Residue replacements in a nanobody against a Serratia winged helix-turn-helix protein

The target is a winged helix-turn-helix domain-containing protein from Serratia.

Target sequence: MMTDSREEKLYGFIINGNVQLDIANRRLSRFYSPTEKSALFAYVMLNKTMLQLLIYLLENACRNEISSKEDILRHLWDEQEDFSSNQRLWQVMKELKLKLKAIELPSDFIVSIKGKGYSVKEYSIVALFYK

Starting nanobody, numbered sequentially along the chain: EVQLVESGGGLVQAGGSLRLSCAASGFTSSPLVTYWYRQAPGKEREWVAAIFPLGGTFYADSVKGRFTISRDNSKNTVYLQMNSLKPEDTAVYYCNVVVPAGPRKVENYWGQGTQVTVSS

Co-folded model of the target and the binder:
């Protein structure tokens, strides 16, 4: 949701009301209510590439769009799809999924869509912009 | 040097309102989350509300709909607006800021607390 694309700057996402992606700090945090766990939160740090991948997936999810491998590779590395770039994407995706698992997001949070790419499963995703 | 200072507590009649403040200074790391907790006499400290740096908020069931946590980044201050206060809300209210302290490690900072007393 934008009032003017030149004036809006994305700074984070809220996912399912209890997970935050803090872009400036490259940090993904989850709040647990006391009824879920005795610990009230968890967090993980993302490297630059994992962060950029996650942002891209979440932005497309906000628009109800699937993220194709070709578009992801172009976005992240300005590369065409080949064996080397597919392996690099696979490794970054694997590492990102481990980070998501560490804050107990469901294993199916990022879904591979055969022949199309990746999407984020039906979760409440709210993009956050500076005014 | 890190400081957390709570203020805004006091004596109020049931049904009344108070706004607590937690002013933070001296932090070198960006907070992961800020909490309000409270402790009534003879009871364990209990969680009341949470705010993430990006504005997500969460509440204990006992205060949901009556309390609102918010933040003013320009003042490095987190607020707890408490409406429709009940005698059961009587407690010392504490601000707790959690920051990273290394891989998978956190550091907790606590204020000294501010007394809220709700008379019937």
């Amino acid at each position: 949701m934008m009032t003017d694309s030149r004036e809006e700057k994305l700074y984070g996402f809220i996912i399912n009301g209890n997970v935050q992606l803090d872009i400036a700090n490259r940090r993904l945090s989850r709040f647990y209510s006391p009824t879920e766990k005795s610990a009230l939160f968890a967090y993980v740090m993302l490297n630059k590439t994992m962060l950029q991948l996650l942002i891209y997936l979440l932005e497309n999810a906000c628009r109800n769009e699937i993220s194709s491998k070709e578009d992801i590779l172009r976005h992240l590395w300005d590369e065409q799809e080949d064996f080397s770039s597919n392996q690099r994407l696979w490794q970054v995706m694997k590492e990102l999924k481990l980070k998501l698992k560490a804050i107990e997001l469901p294993s199916d949070f990022i879904v591979s869509i055969k022949g199309k790419g990746y999407s984020v499963k039906e979760y409440s995703i709210v993009a956050l912009f500076y005014k | 040097e890190v400081q957390l200072v709570e203020s805004g507590g006091g004596l109020v009649q049931a049904g009344g309102s108070l706004r607590l403040s937690c002013a933070a200074s001296g932090f070198t790391s960006s907070p992961l989350v800020t909490y309000w907790y409270r402790q009534a006499p003879g009871k364990e400290r209990e969680w009341v509300a949470a705010i993430f740096p990006l504005g997500g908020t969460f509440y204990a069931d006992s205060v949901k709909g009556r309390f609102t946590i918010s933040r003013d980044n320009s003042k490095n201050t987190v607020y707890l607006q408490m409406n429709s206060l009940k005698p059961e809300d009587t407690a010392v209210y504490y601000c707790n800021v959690v920051v990273p302290a290394g891989p998978r490690k956190v550091e907790n900072y606590w204020g000294q607390g501010t007394q809220v007393t709700v008379s019937s």

All structures and binding changes described here are computational predictions, not experimental observations.

1. Predicted binding verdict, L54N in the binder: worsened. The replacement exchanges a hydrophobic CDR2 side chain for a polar amide of similar size. Neither the starting nanobody nor the variant can be placed reliably on the target, so no particular contact accounts for the loss. The starting sequence remains the working design.

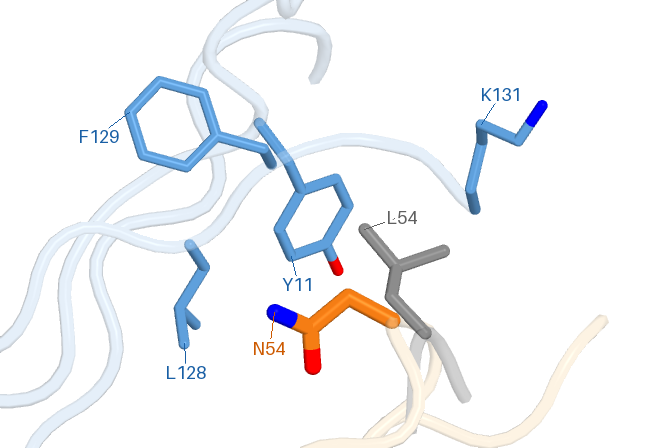
L54N, with the old binder laid onto the new pose, showing the old side chain in gray, the new one in orange, and target Tyr11, Leu128, Phe129 and Lys131 in blue. Here and below, any dashes link polar atoms that lie close in one sampled model; the discussion ignores those that don't recur across predictions.

2. When L54F is modeled, the complex with the target is destabilized. The binding geometry is again uncertain. Since both an amide and a larger aromatic ring fare worse, the position may prefer an aliphatic side chain of moderate size. Leu54 stays.

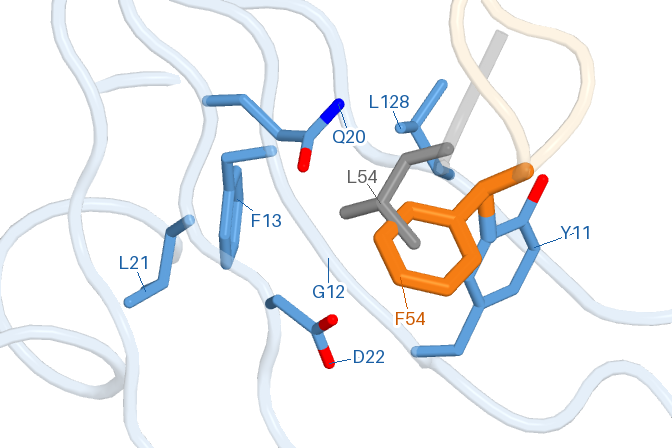
L54F, shown with target residues including Tyr11, Gln20, Asp22 and Leu128.

3. With P53V+R104E+K105R introduced, the predicted affinity of the binder for the target rises, and a well-defined binding mode emerges. In CDR3, Glu104 forms a salt bridge with target Lys99, hydrogen bonds to the backbone of target Met45, and lies against target Tyr43 and Val44. The backbones of Glu104 and Arg105 also hydrogen bond to that tyrosine, while Val53 in CDR2 only grazes target Gln20. A carboxylate should suit a neighboring lysine better than the original arginine does, but this trial cannot divide the credit among the replacements. All three enter the working design.

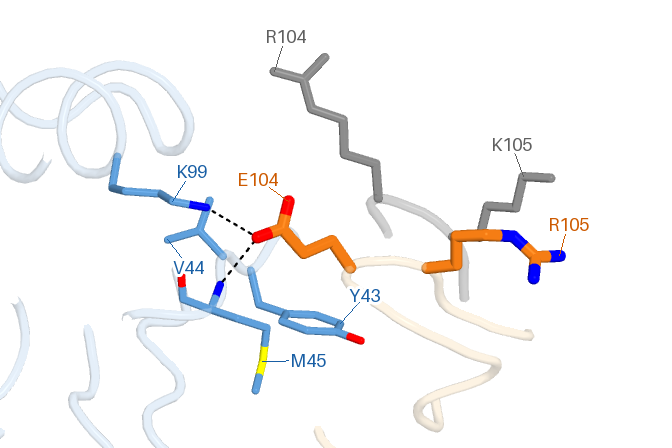
R104E+K105R, shown with target Tyr43, Val44, Met45 and Lys99.

4. Predicted binding verdict, F52Q in the binder: about steady. Phe52 in CDR2 rests against target Asn18, Gln20, Arg30, Phe31 and Phe41. Glutamine retains only Gln20 and Phe31, and binder Glu104 loses its packing against target Tyr43. That the shrinkage costs so little suggests the ring contributes less than its reach implies. The working design keeps Phe52.

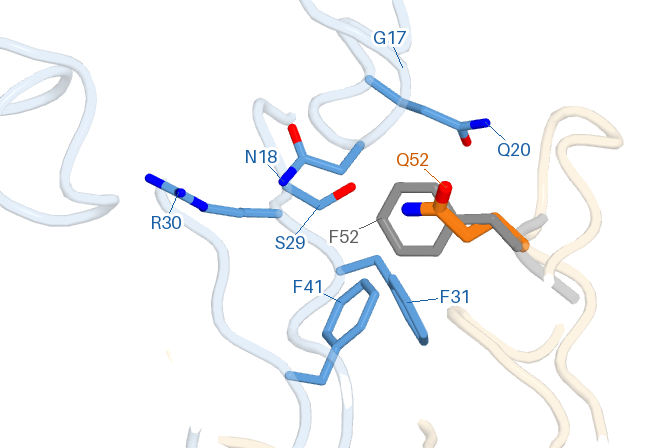
F52Q, shown with target residues including Asn18, Gln20, Arg30, Phe31 and Phe41.

5. When F58K is modeled, the complex is stabilized. Phe58 in CDR2 contacts target Gly17, Asn18 and Phe31, whereas lysine keeps only Phe31. The contacts alone do not explain the gain. Possibly lysine suits a partly polar surface, since its methylene groups can lie on a ring while its charged tip stays hydrated. Lys58 is carried forward.

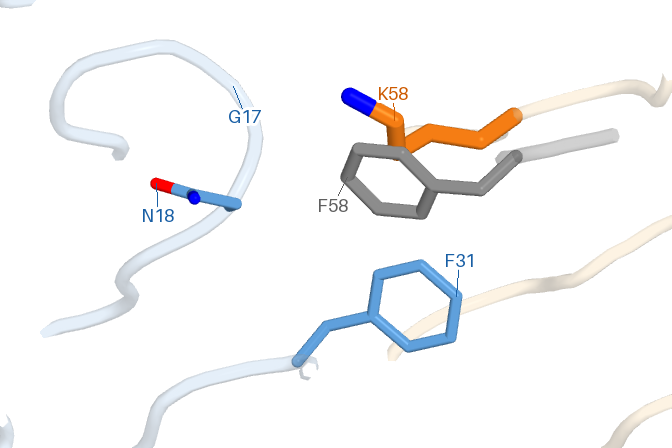
F58K, shown with target Gly17, Asn18 and Phe31.

6. With L32R+G56L+R105Y introduced, the computed affinity falls sharply, and the binder no longer has a dependable placement. In the working design, Leu32 in CDR1 nestles against target Arg27, Phe41 and Tyr43, while Gly56 in CDR2 and Arg105 in CDR3 just brush target Ile14 and Tyr43, respectively. An arginine at 32 would bring positive charge near target Arg27, a plausible source of repulsion. Added bulk at 56 or the change at 105 could also be responsible. None is kept.

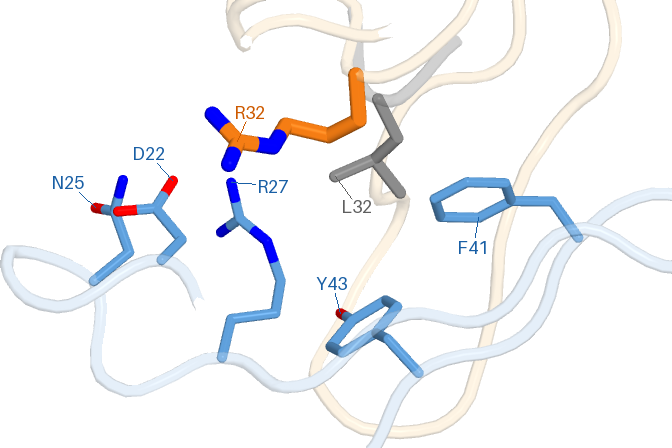
L32R, with the variant laid onto the earlier design's pose, shown with target Asp22, Asn25, Arg27, Phe41 and Tyr43.

7. Predicted binding verdict, S30G in the binder: worsened. Neither residue at this CDR1 position makes lasting contact with the target, but binder Tyr35 loses its packing against target Phe31. The effect appears indirect, perhaps because glycine loosens the loop and lets nearby side chains shift. Ser30 is retained.

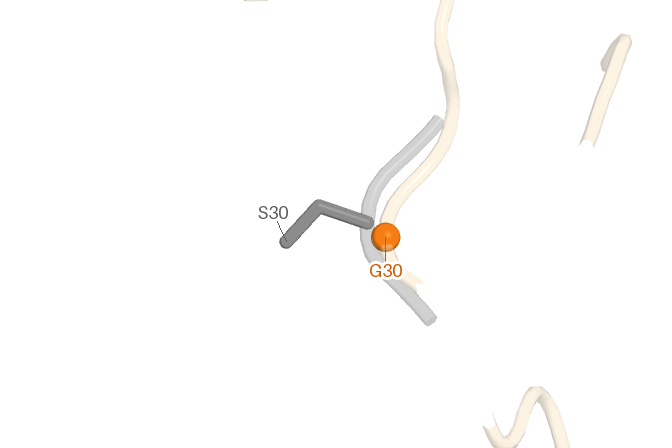
S30G in the binder, with no target residue close enough to be drawn.

8. When P103D is modeled, the complex gains stability. Pro103 in CDR3 skims target Tyr43, whereas aspartate has no persistent partner, and the backbone hydrogen bonds from binder Gly102 and Glu104 to that tyrosine disappear. These losses offer no explanation for the improvement. Aspartate may simply be better suited to an exposed turn, or may relieve a constraint imposed by proline. Asp103 joins the working design.

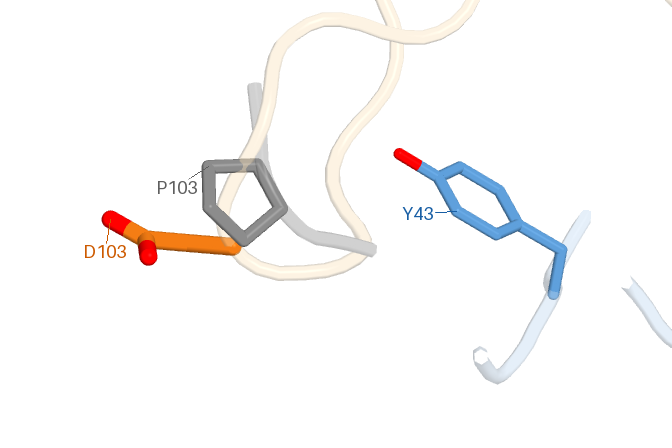
P103D, shown with target Tyr43.

9. With E104M introduced, the expected affinity drops steeply. Glu104 in CDR3 combines packing against target Tyr43 and Val44 with a hydrogen bond to the Met45 backbone and a salt bridge to Lys99. Methionine offers comparable length but no carboxylate, and the variant has no reliable docked position. Hydrophobic bulk seems unable to stand in for the polar interactions, and Glu104 stays.

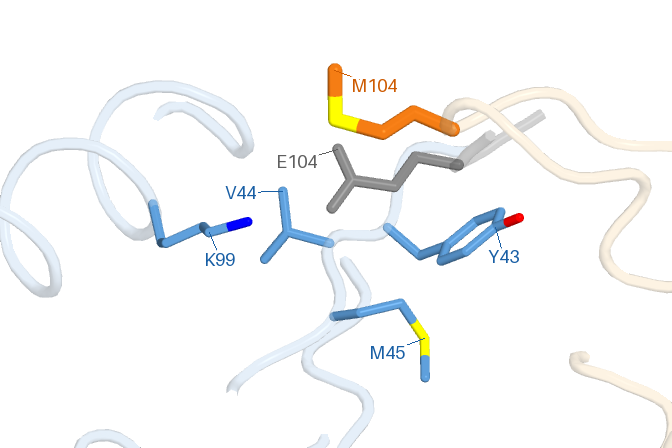
E104M, shown with target Tyr43, Val44, Met45 and Lys99.

10. Predicted binding verdict, E104Q in the binder: greatly worsened. Glutamine has nearly the shape of glutamate but lacks its charge. The salt bridge to target Lys99 and the hydrogen bond to target Met45 both vanish, leaving only glancing contact with Tyr43 and Val44. Together with the methionine result, this points to the negative charge as what secures this part of CDR3. The working design is unchanged.

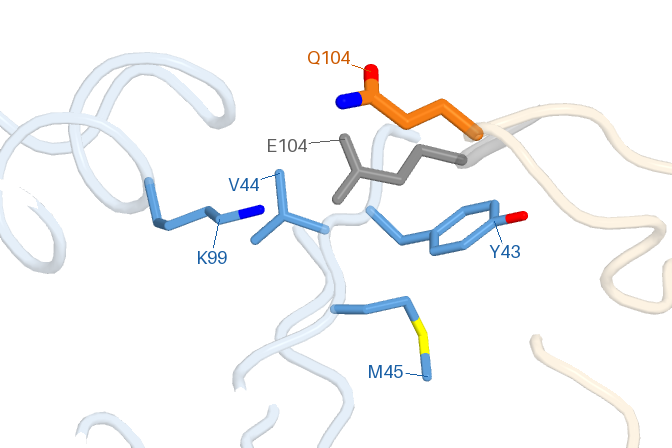
E104Q, shown with target Tyr43, Val44, Met45 and Lys99.

11. When F52Y+A101L+R105I is modeled, the complex is strongly destabilized. Tyr52 meets target Phe31 just as Phe52 does. In CDR3, Ile105 preserves a backbone hydrogen bond to target Tyr43, and Leu101 forms one where alanine had only marginal contact. Binder Tyr35 and Val98 even gain packing against target Pro34 and Phe41, respectively. The contacts therefore leave the loss unexplained, and no single replacement can be blamed. All three are set aside.

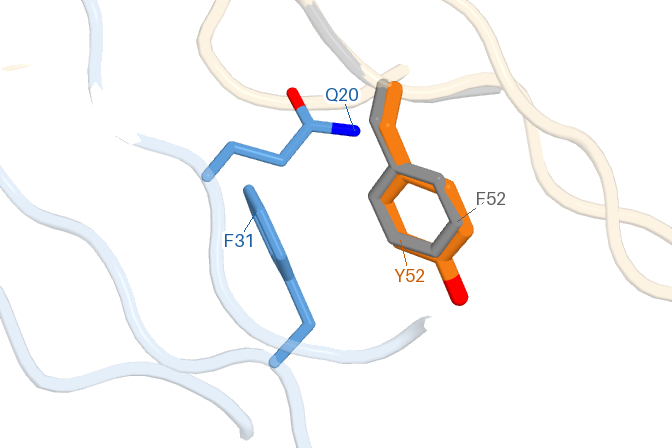
F52Y, shown with target Gln20 and Phe31.

12. With L32T introduced, the predicted affinity falls. Threonine keeps target Phe41 and picks up Phe31, but gives up leucine's contacts with Arg27 and Tyr43. Elsewhere, binder Val98 and Pro100 come to rest on target Phe41 and Arg27, respectively, and the backbone of binder Gly102 bonds to target Tyr43. These gains do not compensate, perhaps because the longer, nonpolar leucine fills this aromatic patch better. Leu32 remains.

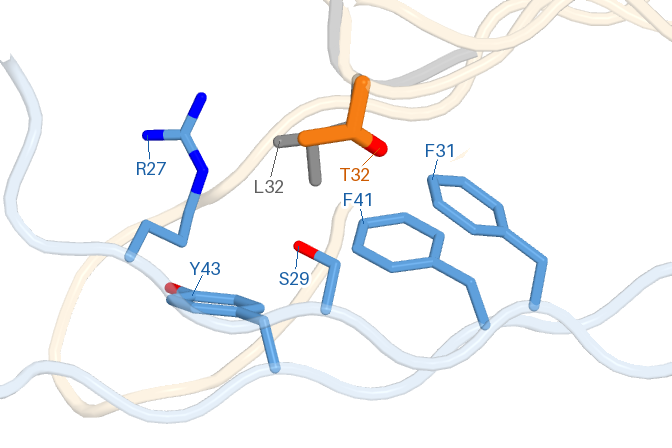
L32T, shown with target Arg27, Ser29, Phe31, Phe41 and Tyr43.

13. Predicted binding verdict, V98P in the binder: much worsened. At the base of CDR3, proline sits more fully against target Phe41 than valine does, but binder Val33 loses its own contact with that ring. Proline also removes a backbone NH and restricts the chain, which may distort the strand leading into the loop. Val98 is kept.

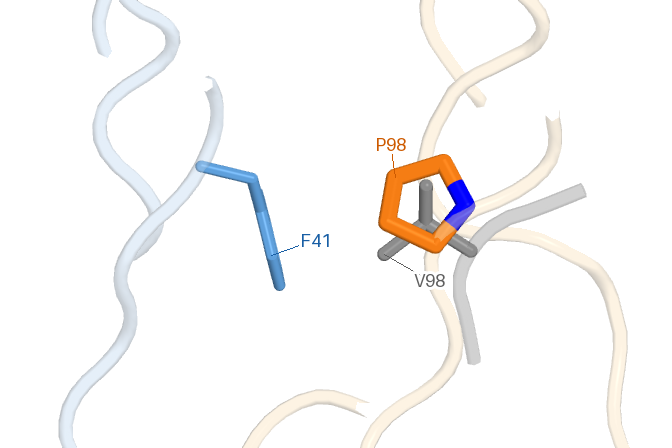
V98P, shown with target Phe41.

14. When F52L is modeled, the complex is stabilized. In the current working design, Phe52 contacts only target Phe31, whereas leucine reaches Gln20, Phe31 and Phe41. The framework contacts change as well. Binder Glu46 settles against target Lys37, and binder Trp47 trades packing against target Pro34 for a hydrogen bond to Ser33 and a backbone-to-backbone bond with Lys37. As the earlier glutamine suggests, a ring seems unnecessary at 52, and a smaller side chain that remains hydrophobic may let the surfaces fit more closely. Leu52 is adopted.

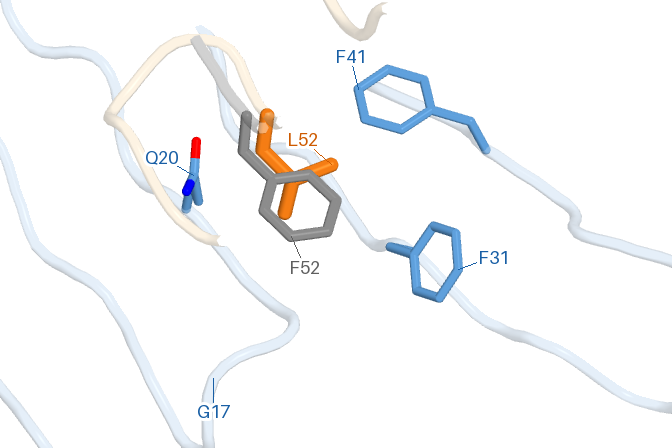
F52L, shown with target Gly17, Gln20, Phe31 and Phe41.

15. With V33P introduced, the computed affinity falls a long way. Val33 in CDR1 lies against target Phe41, while the proline variant cannot be positioned with any certainty. A backbone distortion that also displaces neighboring Leu32 is one possible cause. Val33 stays.

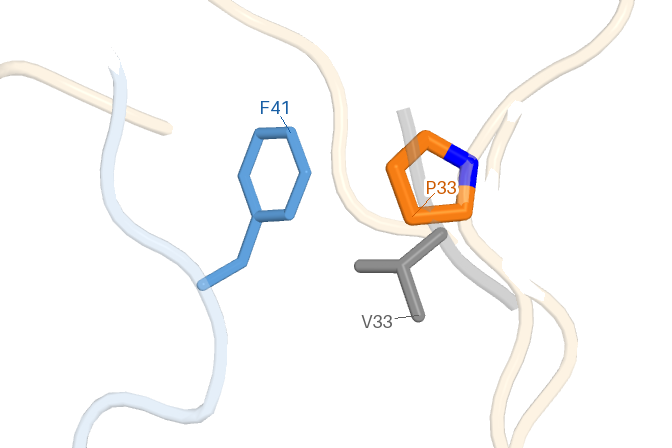
V33P, shown with target Phe41.

The best design is that of trial 14, which carries F52L+P53V+F58K+P103D+R104E+K105R. It is predicted to bind far better than the starting nanobody, and its interface is modeled with confidence.

Final sequence: EVQLVESGGGLVQAGGSLRLSCAASGFTSSPLVTYWYRQAPGKEREWVAAILVLGGTKYADSVKGRFTISRDNSKNTVYLQMNSLKPEDTAVYYCNVVVPAGDERVENYWGQGTQVTVSS

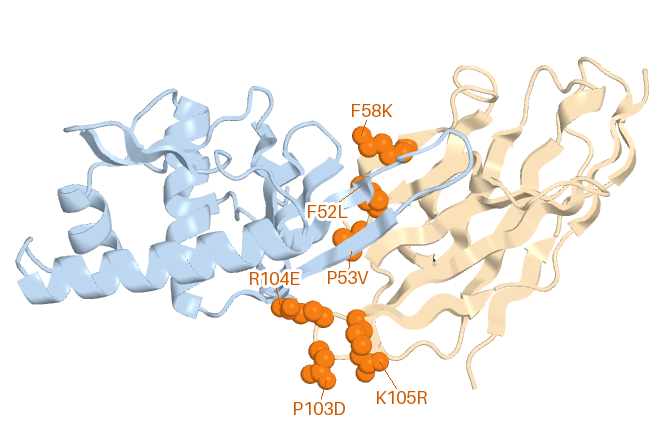
The whole final complex, with the target in pale blue, the binder in pale orange, and the side chains that differ from the start as orange spheres.

Against this target, the predictions favor a charged anchor beside a broad area of nonpolar packing. The anchor is binder Glu104, which pairs with target Lys99 and bonds to the Met45 backbone. Nearby, binder Pro100 and Val106 lie against target Tyr43, and the Arg105 backbone hydrogen bonds to it. Aliphatic side chains of moderate size are favored across the target's strands: Leu32 against target Arg27, Phe41 and Tyr43, Val33 against Phe41, Leu52 against Gln20, Phe31 and Phe41, and Leu54 against Tyr11, Gln20, Asp22 and Leu128.

Binder Tyr35 and Trp47 add aromatic packing against target Phe31 and Ala39, and Trp47 hydrogen bonds to the target loop from Ser33 to Ser38, although neither position is tested by replacement. Lysine is preferred to phenylalanine at binder position 58, where it ultimately bonds to the backbone of target Gly17, and aspartate is preferred to proline at 103. The predictions disfavor neutral replacements at 104, proline at 33 or 98, glycine at 30, threonine at 32, and asparagine or phenylalanine at 54.